The target is a lactococcin 972 family bacteriocin from Kribbella.

Target sequence: MSTFRKSAALTGALAAGVLAVSLATTGIASAATVSGGWYSTSGACNQAGRNITGNPSSPYEGWSWSCPYVSSHNPHYHLVLSS

Starting nanobody (both chains are numbered sequentially): QVQLQESGGGLVQAGGSLRLSCAVSGISVSTAFSYWYRQAPGKQRELVAIIDLDGNTRYADSAKGRFTISRDNTKNTVYLQMDNLKPEDTAVYYCNALDPYGHYWGQGTQVTVSS

Backbone model:
């Protein structure tokens, strides 16, 4: 069941197949991750995560994010977006 | 202020090709996700292609194999190469960019594919 979904109206008029509860057929890429850039403070990183995943028009709306500190990179905070 | 300006749309016969351009000012395309939506008459807007900050690309099923999104950081421009066009590709195509501070839209360019 992986398809692009836009706007809240999930056009999911499931044509015949909503059955779907999950199963998908198994599956979708179980971990799509995408870099959202690097930031010098945790606050900047988290604000970017909120903006990118909370925007209704964003292709990443509803994704999760994290901002790990990576000591070997400057800036240190990596925005990681996950589906 | 951030501006996105699409160009390259027009009328083309089925099977033909077009290249859309999106000139960006006010931000660098290297710091933003860039993508193309399209909206056909009577339909909801549909995401077509994305290019992320690392240059990785993703496509809607309807575009895979025929469309290619790309970016030129030197010209600060995003492209959509569209090959083997079909009448169902007829739509207004919008360039979009998304960075940590905002979501930016172009005005759209019309693509019409005749049979």
């Amino acid at each position: 069941m992986s398809t692009f979904r836009k706007s809240a109206a999930l056009t999911g008029a499931l044509a015949a197949g909503v059955l779907a509860v999950s199963l998908a057929t198994t599956g979708i890429a179980s971990a799509a991750t995408v870099s959202g850039g690097w930031y010098s403070t945790s606050g900047a990183c988290n604000q970017a995560g909120r903006n990118i995943t909370g925007n209704p028009s964003s292709p990443y709306e509803g994704w999760s994010w994290s901002c790990p500190y990576v000591s070997s990179h400057n800036p240190h905070y990596h925005l990681v977006l996950s589906s | 202020q951030v501006q996105l300006q699409e160009s390259g749309g027009g009328l083309v016969q089925a099977g033909g090709s077009l290249r859309l351009s999106c000139a960006v000012s006010g931000i660098s395309v290297s710091t933003a996700f860039s993508y193309w939506y399209r909206q056909a008459p009577g339909k909801q807007r549909e995401l077509v292609a994305i290019i992320d900050l690392d240059g990785n690309t993703r496509y809607a099923d309807s575009a895979k194999g025929r469309f290619t999104i790309s970016r030129d950081n030197t010209k600060n421009t995003v492209y959509l190469q569209m090959d083997n066009l079909k009448p169902e590709d007829t739509a207004v195509y919008y360039c979009n960019a998304l960075d940590p501070y905002g979501h930016y839209w172009g005005q759209g360019t019309q693509v019409t594919v005749s049979s």

Every structure and binding change described here is a computer prediction, not an experimental observation.

## Step 1: Y59V

Does Y59V, in the binder's CDR2, strengthen, weaken or preserve binding? It roughly preserves it, by this estimate. The model cannot place the starting nanobody on the target with confidence, and the smaller valine finds no lasting partner there. The starting design remains the parent sequence, the best so far and the one the next step builds on.

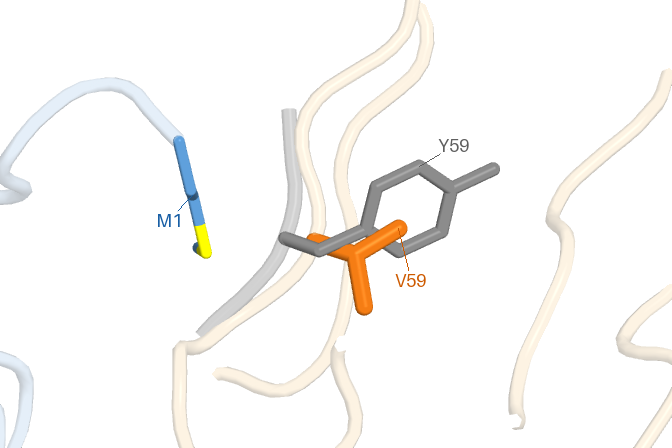
Y59V near target M1, with the old binder overlaid on the new pose, the old side chain in gray, the new in orange and target residues in blue. Dashes in these pictures mark polar contacts in a single prediction; only those that persist from model to model count as bonds in the text.

## Step 2: F33S and Y59F

Do F33S in CDR1 and Y59F in CDR2 give the target a stronger partner? No, a weaker one is predicted. Serine replaces a hydrophobic ring at 33, and position 59 loses its hydroxyl. Neither design docks reliably, so contacts cannot explain the drop, and both mutations are discarded.

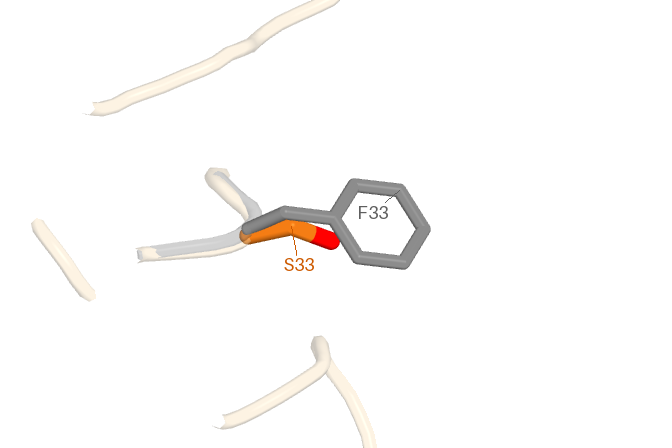
F33S, with the old binder overlaid on the new pose and no target residue close enough to draw.

## Step 3: F33H and I50M

What happens with F33H in CDR1 and I50M in CDR2? Predicted binding decreases. Histidine is a more polar ring than phenylalanine, and methionine is more flexible than isoleucine. With the placement still uncertain, neither can be singled out, and the parent sequence stands.

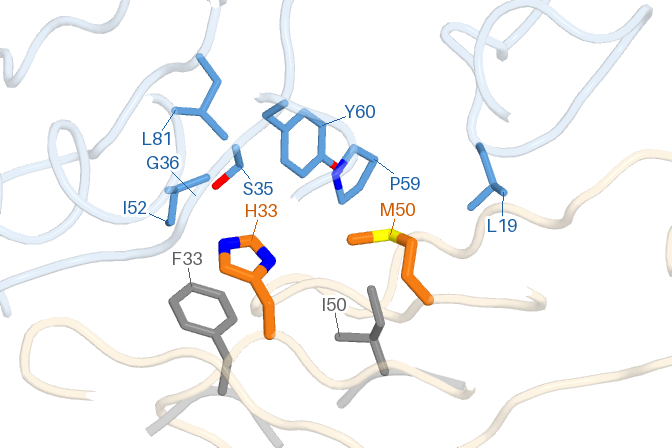
F33H and I50M with target L19, S35, G36, I52, P59, Y60 and L81.

## Step 4: L98S

Can the L98S variant, altered in CDR3, out-bind the parent sequence? No, it is expected to fall short, and it is set aside. There is no dependable complex to inspect, but this lone swap to a small polar residue suggests that position 98 prefers a hydrophobic side chain.

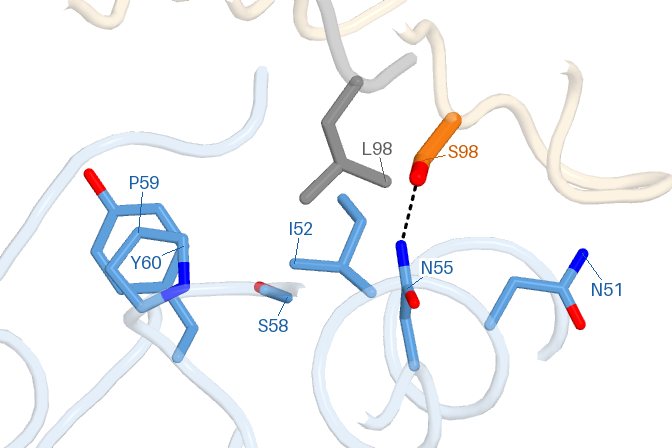
L98S with target N51, I52, N55, S58, P59 and Y60.

## Step 5: Y35N and D99T

How do Y35N in CDR1 and D99T in CDR3 rate as changes to binding? Highly beneficial, the model predicts. The binder now takes up a defined position, in which its N35 brushes target Y60 and its T99 grazes target I52.

Such light contacts hardly explain so large a gain. Removing a bulky ring or a negative charge may let neighbouring residues reach the target, though the two effects cannot be separated here. Both mutations enter the parent sequence.

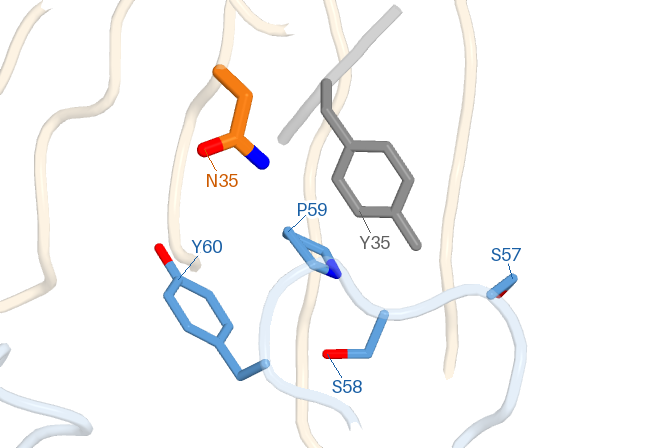
Y35N with target S57, S58, P59 and Y60.

## Step 6: F33I and L98V

Does pairing F33I in CDR1 with L98V in CDR3 strengthen, weaken or preserve binding? It strengthens it, by this estimate. Binder F33 lay across target V34, S35, G36, I52, Y60 and L81, whereas I33 rests only on V34 and Y60. At 98, leucine met target S58 and Y60, while valine fits against I52, P59 and Y60.

The binder also resettles. Its N35 gains a hydrogen bond to target Y60, its D52 meets target V34, and its D61 forms a backbone bond with target G27, while its H103 loses a bond to target S57. The smaller, branched side chains may allow a snugger fit around target Y60. Both are kept.

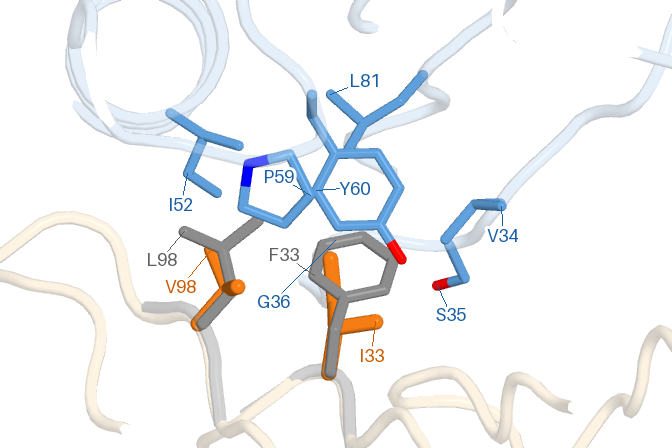
F33I and L98V with target V34, I52, P59, Y60 and L81, the old binder overlaid on the new pose.

## Step 7: S34T and L53P

Do S34T in CDR1 and L53P in CDR2 make a stronger partner? Yes, in the prediction. Neither serine nor threonine at binder position 34 keeps hold of the target. Binder P53 lies against target G36 and G37, as the leucine did, but lacks its backbone hydrogen bond to target S35. The binder moves, and its D61 loses the bond to target G27.

These losses do not explain an improvement. Proline may stiffen CDR2 in a useful shape, or threonine may help from within the binder. Both carry forward.

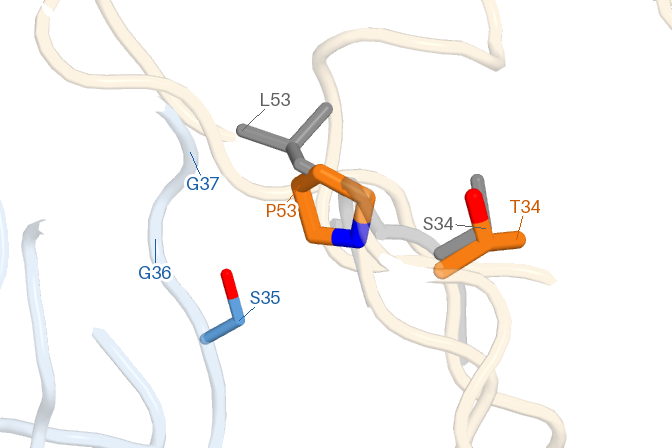
L53P and S34T with target S35, G36 and G37.

## Step 8: P53D and P100V

What happens with P53D in CDR2 and P100V in CDR3? Predicted binding falls sharply, and the model no longer finds a reliable complex. Binder P53 covered target G36 and G37. Binder P100 sat against A48 and I52 of a target helix, with a backbone hydrogen bond to N51.

Both loops lose a conformational restraint, and a charge arrives beside glycines that have no side chains to pair with it. Either could be responsible, and the prolines stay.

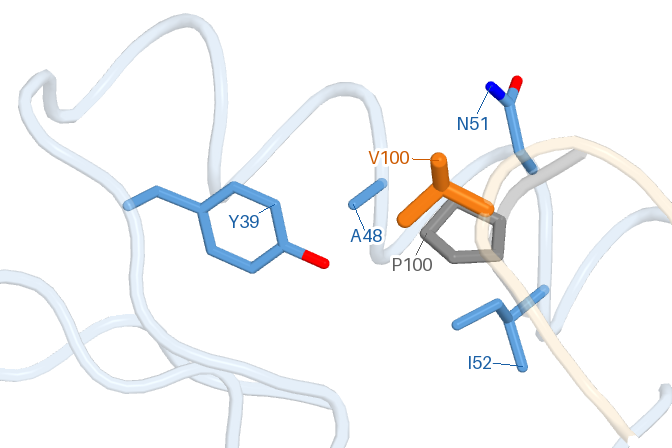
P100V with target Y39, A48, N51 and I52.

## Step 9: P53L and T99D

Can a variant with P53L and T99D, both returns to starting residues, out-bind the parent sequence? No, it is predicted to fall short. Binder L53 keeps the contact with target G36 and G37 and recovers the backbone bond to S35. Binder D99, like the threonine, only skims target I52, and the binder sits somewhat differently.

The recovered bond is evidently not enough. A looser CDR2 or a charge beside the hydrophobic target I52 may outweigh it. P53 and T99 are retained.

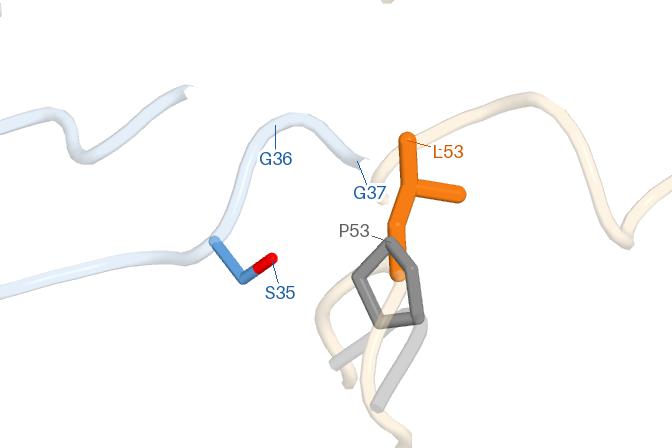
P53L with target S35, G36 and G37.

## Step 10: I50L and T57R

How do I50L and T57R, both in CDR2, rate? Neutral, most likely, going by the model. As the binder repositions, its residue 50 trades target F4 for V34, one hydrophobic partner for another. Position 57 stays out of regular contact as either threonine or arginine. An even exchange would fit the result, and the parent sequence is unchanged.

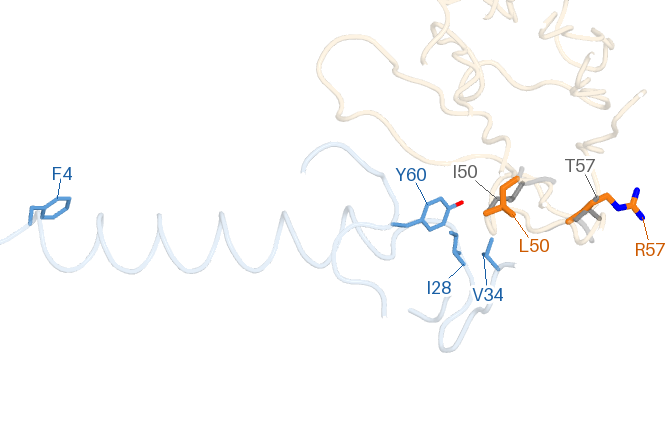
I50L and T57R with target F4, I28, V34 and Y60.

## Step 11: I33F

Does I33F strengthen, weaken or preserve binding? It weakens it greatly, by this estimate. Binder I33 nestles against target V34 and Y60, and restoring phenylalanine leaves the docking uncertain.

This lone mutation shows that isoleucine matters in the current design, so it stays. The ring was accommodated after step 5, but the interface has since rearranged and probably leaves it too little room.

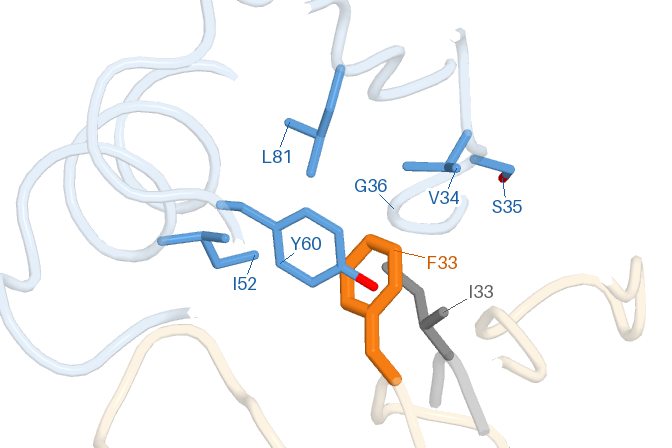
I33F with target V34, S35, G36, I52, Y60 and L81.

## Step 12: D52Y

Does D52Y in CDR2 give the target a stronger partner? No, a far weaker one is predicted. Binder D52 sits against target S35 and hydrogen-bonds to its backbone, while the tyrosine variant cannot be placed reliably. A short carboxylate suits an exposed strand backbone, where a large ring probably cannot fit. The aspartate remains.

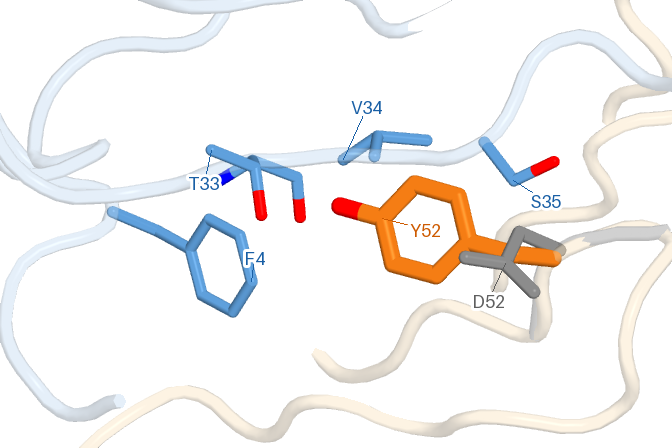
D52Y with target F4, T33, V34 and S35, the variant overlaid on the earlier design's pose.

## Step 13: H103F

What happens with H103F in CDR3? Predicted binding increases. Binder H103 touched target S57 and hydrogen-bonded to its backbone. Phenylalanine gives up that bond but spreads over target I52, N55, S57 and S58, where the helix leads into a loop. Burying this broader surface, including the hydrophobic I52, appears to be worth more than the polar contact. F103 joins the parent sequence.

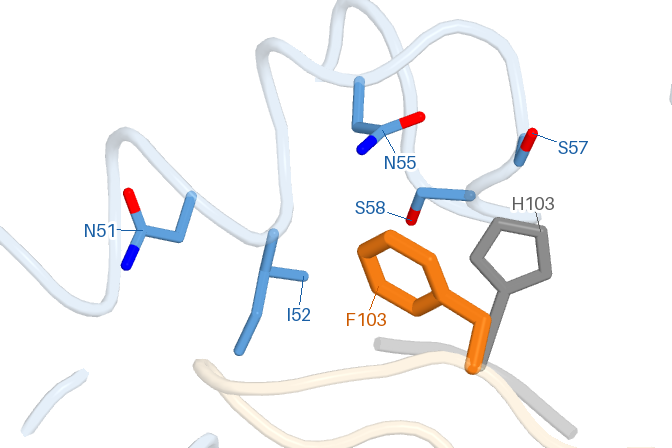
H103F with target N51, I52, N55, S57 and S58.

## Step 14: D52Q

Can the D52Q variant out-bind the parent sequence? No, it is expected to fall far short. Glutamine keeps the aspartate's contact and backbone bond with target S35 and also reaches V34. However, the binder is displaced: its P53 gains contact with target G36, while its D54 leaves S35 and loses hydrogen bonds to target S35 and W38.

Together with D52Y, this suggests that position 52 needs a short side chain, and perhaps the charge, to seat CDR2. D52 is kept.

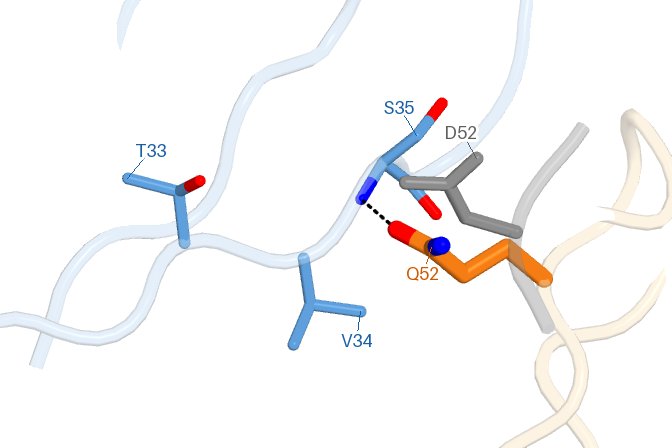
D52Q with target T33, V34 and S35.

## Step 15: D54F and T99Y

How do D54F in CDR2 and T99Y in CDR3 rate? Very harmful, the model predicts. Binder D54 hydrogen-bonded to target S35, W38 and H78, while binder T99 merely grazed target I52. With aromatic rings at both positions, no trustworthy complex emerges. Crowding at either site is plausible, and neither mutation is adopted.

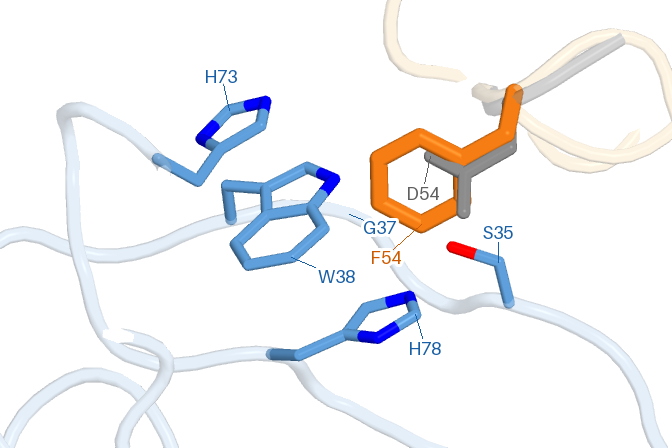
D54F with target S35, G37, W38, H73 and H78, the variant overlaid on the earlier design's pose.

## Step 16: D54M and V98M

Does combining D54M with V98M strengthen, weaken or preserve binding? It weakens it severely, by this estimate, and the placement becomes unreliable. One methionine replaces the aspartate bonded to target S35, W38 and H78. The other replaces the compact valine against target I52, P59 and Y60. Either long side chain may overfill its space, and the parent sequence stands.

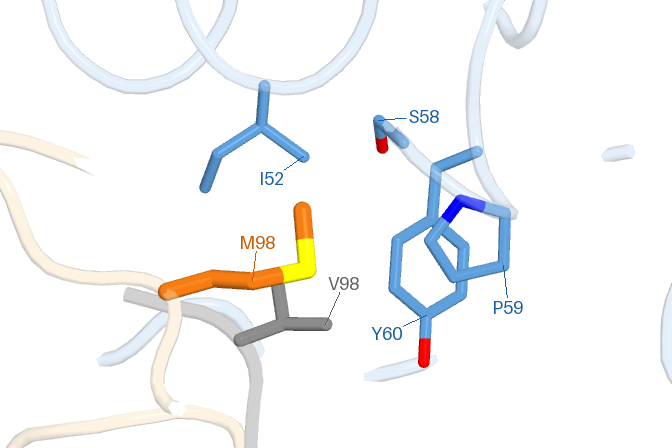
V98M with target I52, S58, P59 and Y60.

## Step 17: I50Y and D54L

Do I50Y and D54L make a stronger partner? No, a much weaker one is computed. Binder I50 touched target I28 and V34. Tyrosine keeps V34, loses I28 and bonds to the backbone of target T33, while binder R58 loses its own bond to that backbone. Binder L54 lies against target S35, W38 and H78 without the aspartate's hydrogen bonds.

The tyrosine may displace the arginine, or the leucine may cover polar groups it cannot satisfy. Both mutations are dropped.

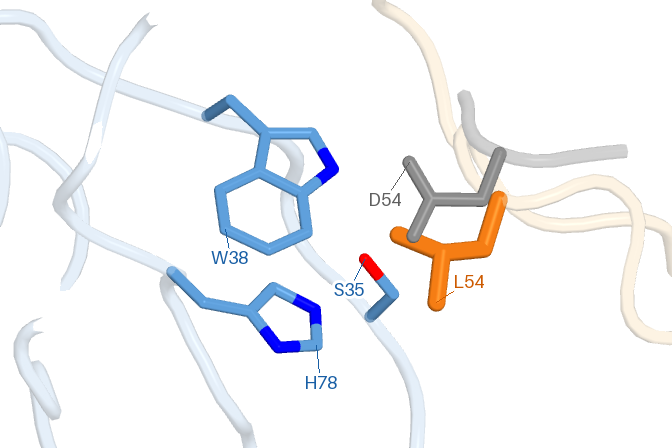
D54L with target S35, W38 and H78.

## Step 18: D54A and Y59T

What happens with D54A and Y59T? Predicted binding stays about level. Alanine gives up the aspartate's hydrogen bonds and touches only target W38. Binder Y59 brushed target G27 and I28, whereas threonine brushes just I28, and binder I33 picks up target S35.

Unless Y59T compensates, the hydrogen bonds from position 54 seem dispensable. Bulk at that position, or the accompanying mutations, would then better explain steps 15 to 17. The parent sequence is retained.

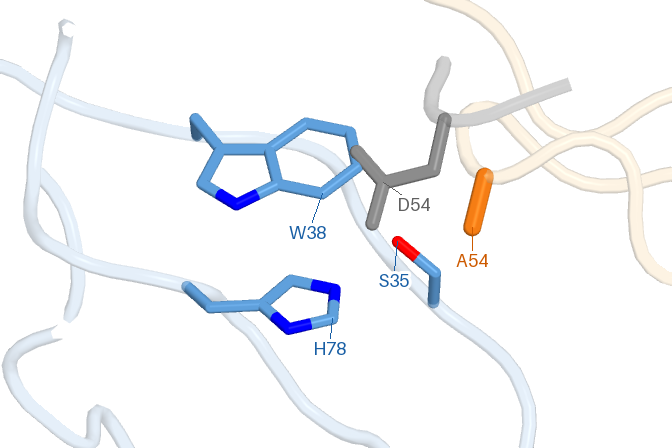
D54A with target S35, W38 and H78.

## The resulting design

The best design comes from step 13 and carries F33I, S34T, Y35N, L53P, L98V, D99T and H103F. It is predicted to bind far better than the starting nanobody, with a confidently modelled interface.

Final sequence: QVQLQESGGGLVQAGGSLRLSCAVSGISVSTAITNWYRQAPGKQRELVAIIDPDGNTRYADSAKGRFTISRDNTKNTVYLQMDNLKPEDTAVYYCNAVTPYGFYWGQGTQVTVSS

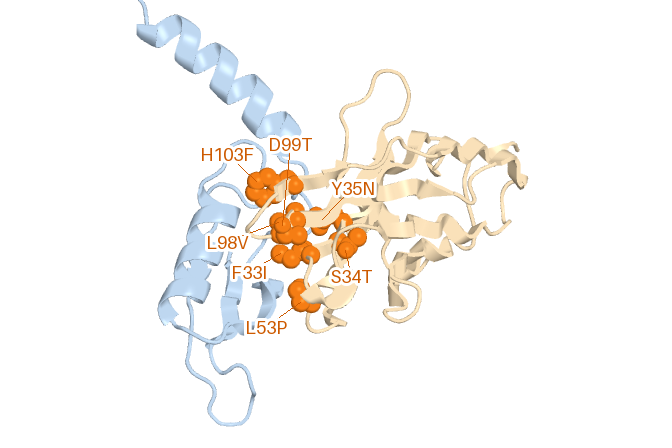
The whole final complex, with the target in pale blue, the binder in pale orange and side chains that differ from the start as orange spheres.

## What this target wants from a binder

Along the target strand from T33 to W38, the predictions favor compact side chains. Binder D52 bonds to the backbone of target S35, and both larger replacements fare badly. Binder P53 rests on target G37. Position 54 appears to accept aspartate or alanine, while every variant with a larger hydrophobic residue there does much worse, though always alongside another mutation. Nearby, binder L47, I50 and R58 gather around target I28, with L47 bonding to target A24 and R58 to target T33.

Around target I52, P59 and Y60, the predictions favor closely fitted hydrophobic residues: isoleucine at binder position 33, valine at 98, proline at 100 and phenylalanine at 103. Binder N35 adds a hydrogen bond to target Y60, and the small, uncharged T99 accompanies it in the better designs. Binder positions 57 and 59 seem to contribute little.

The clearest things to avoid are a ring at 33 in this interface, a larger residue at 52 and, on evidence from the starting design, serine at 98. Paired mutations also caution against bulk at 54 and against replacing both prolines. Overall, the predictions reward a close fit more consistently than extra hydrogen bonds.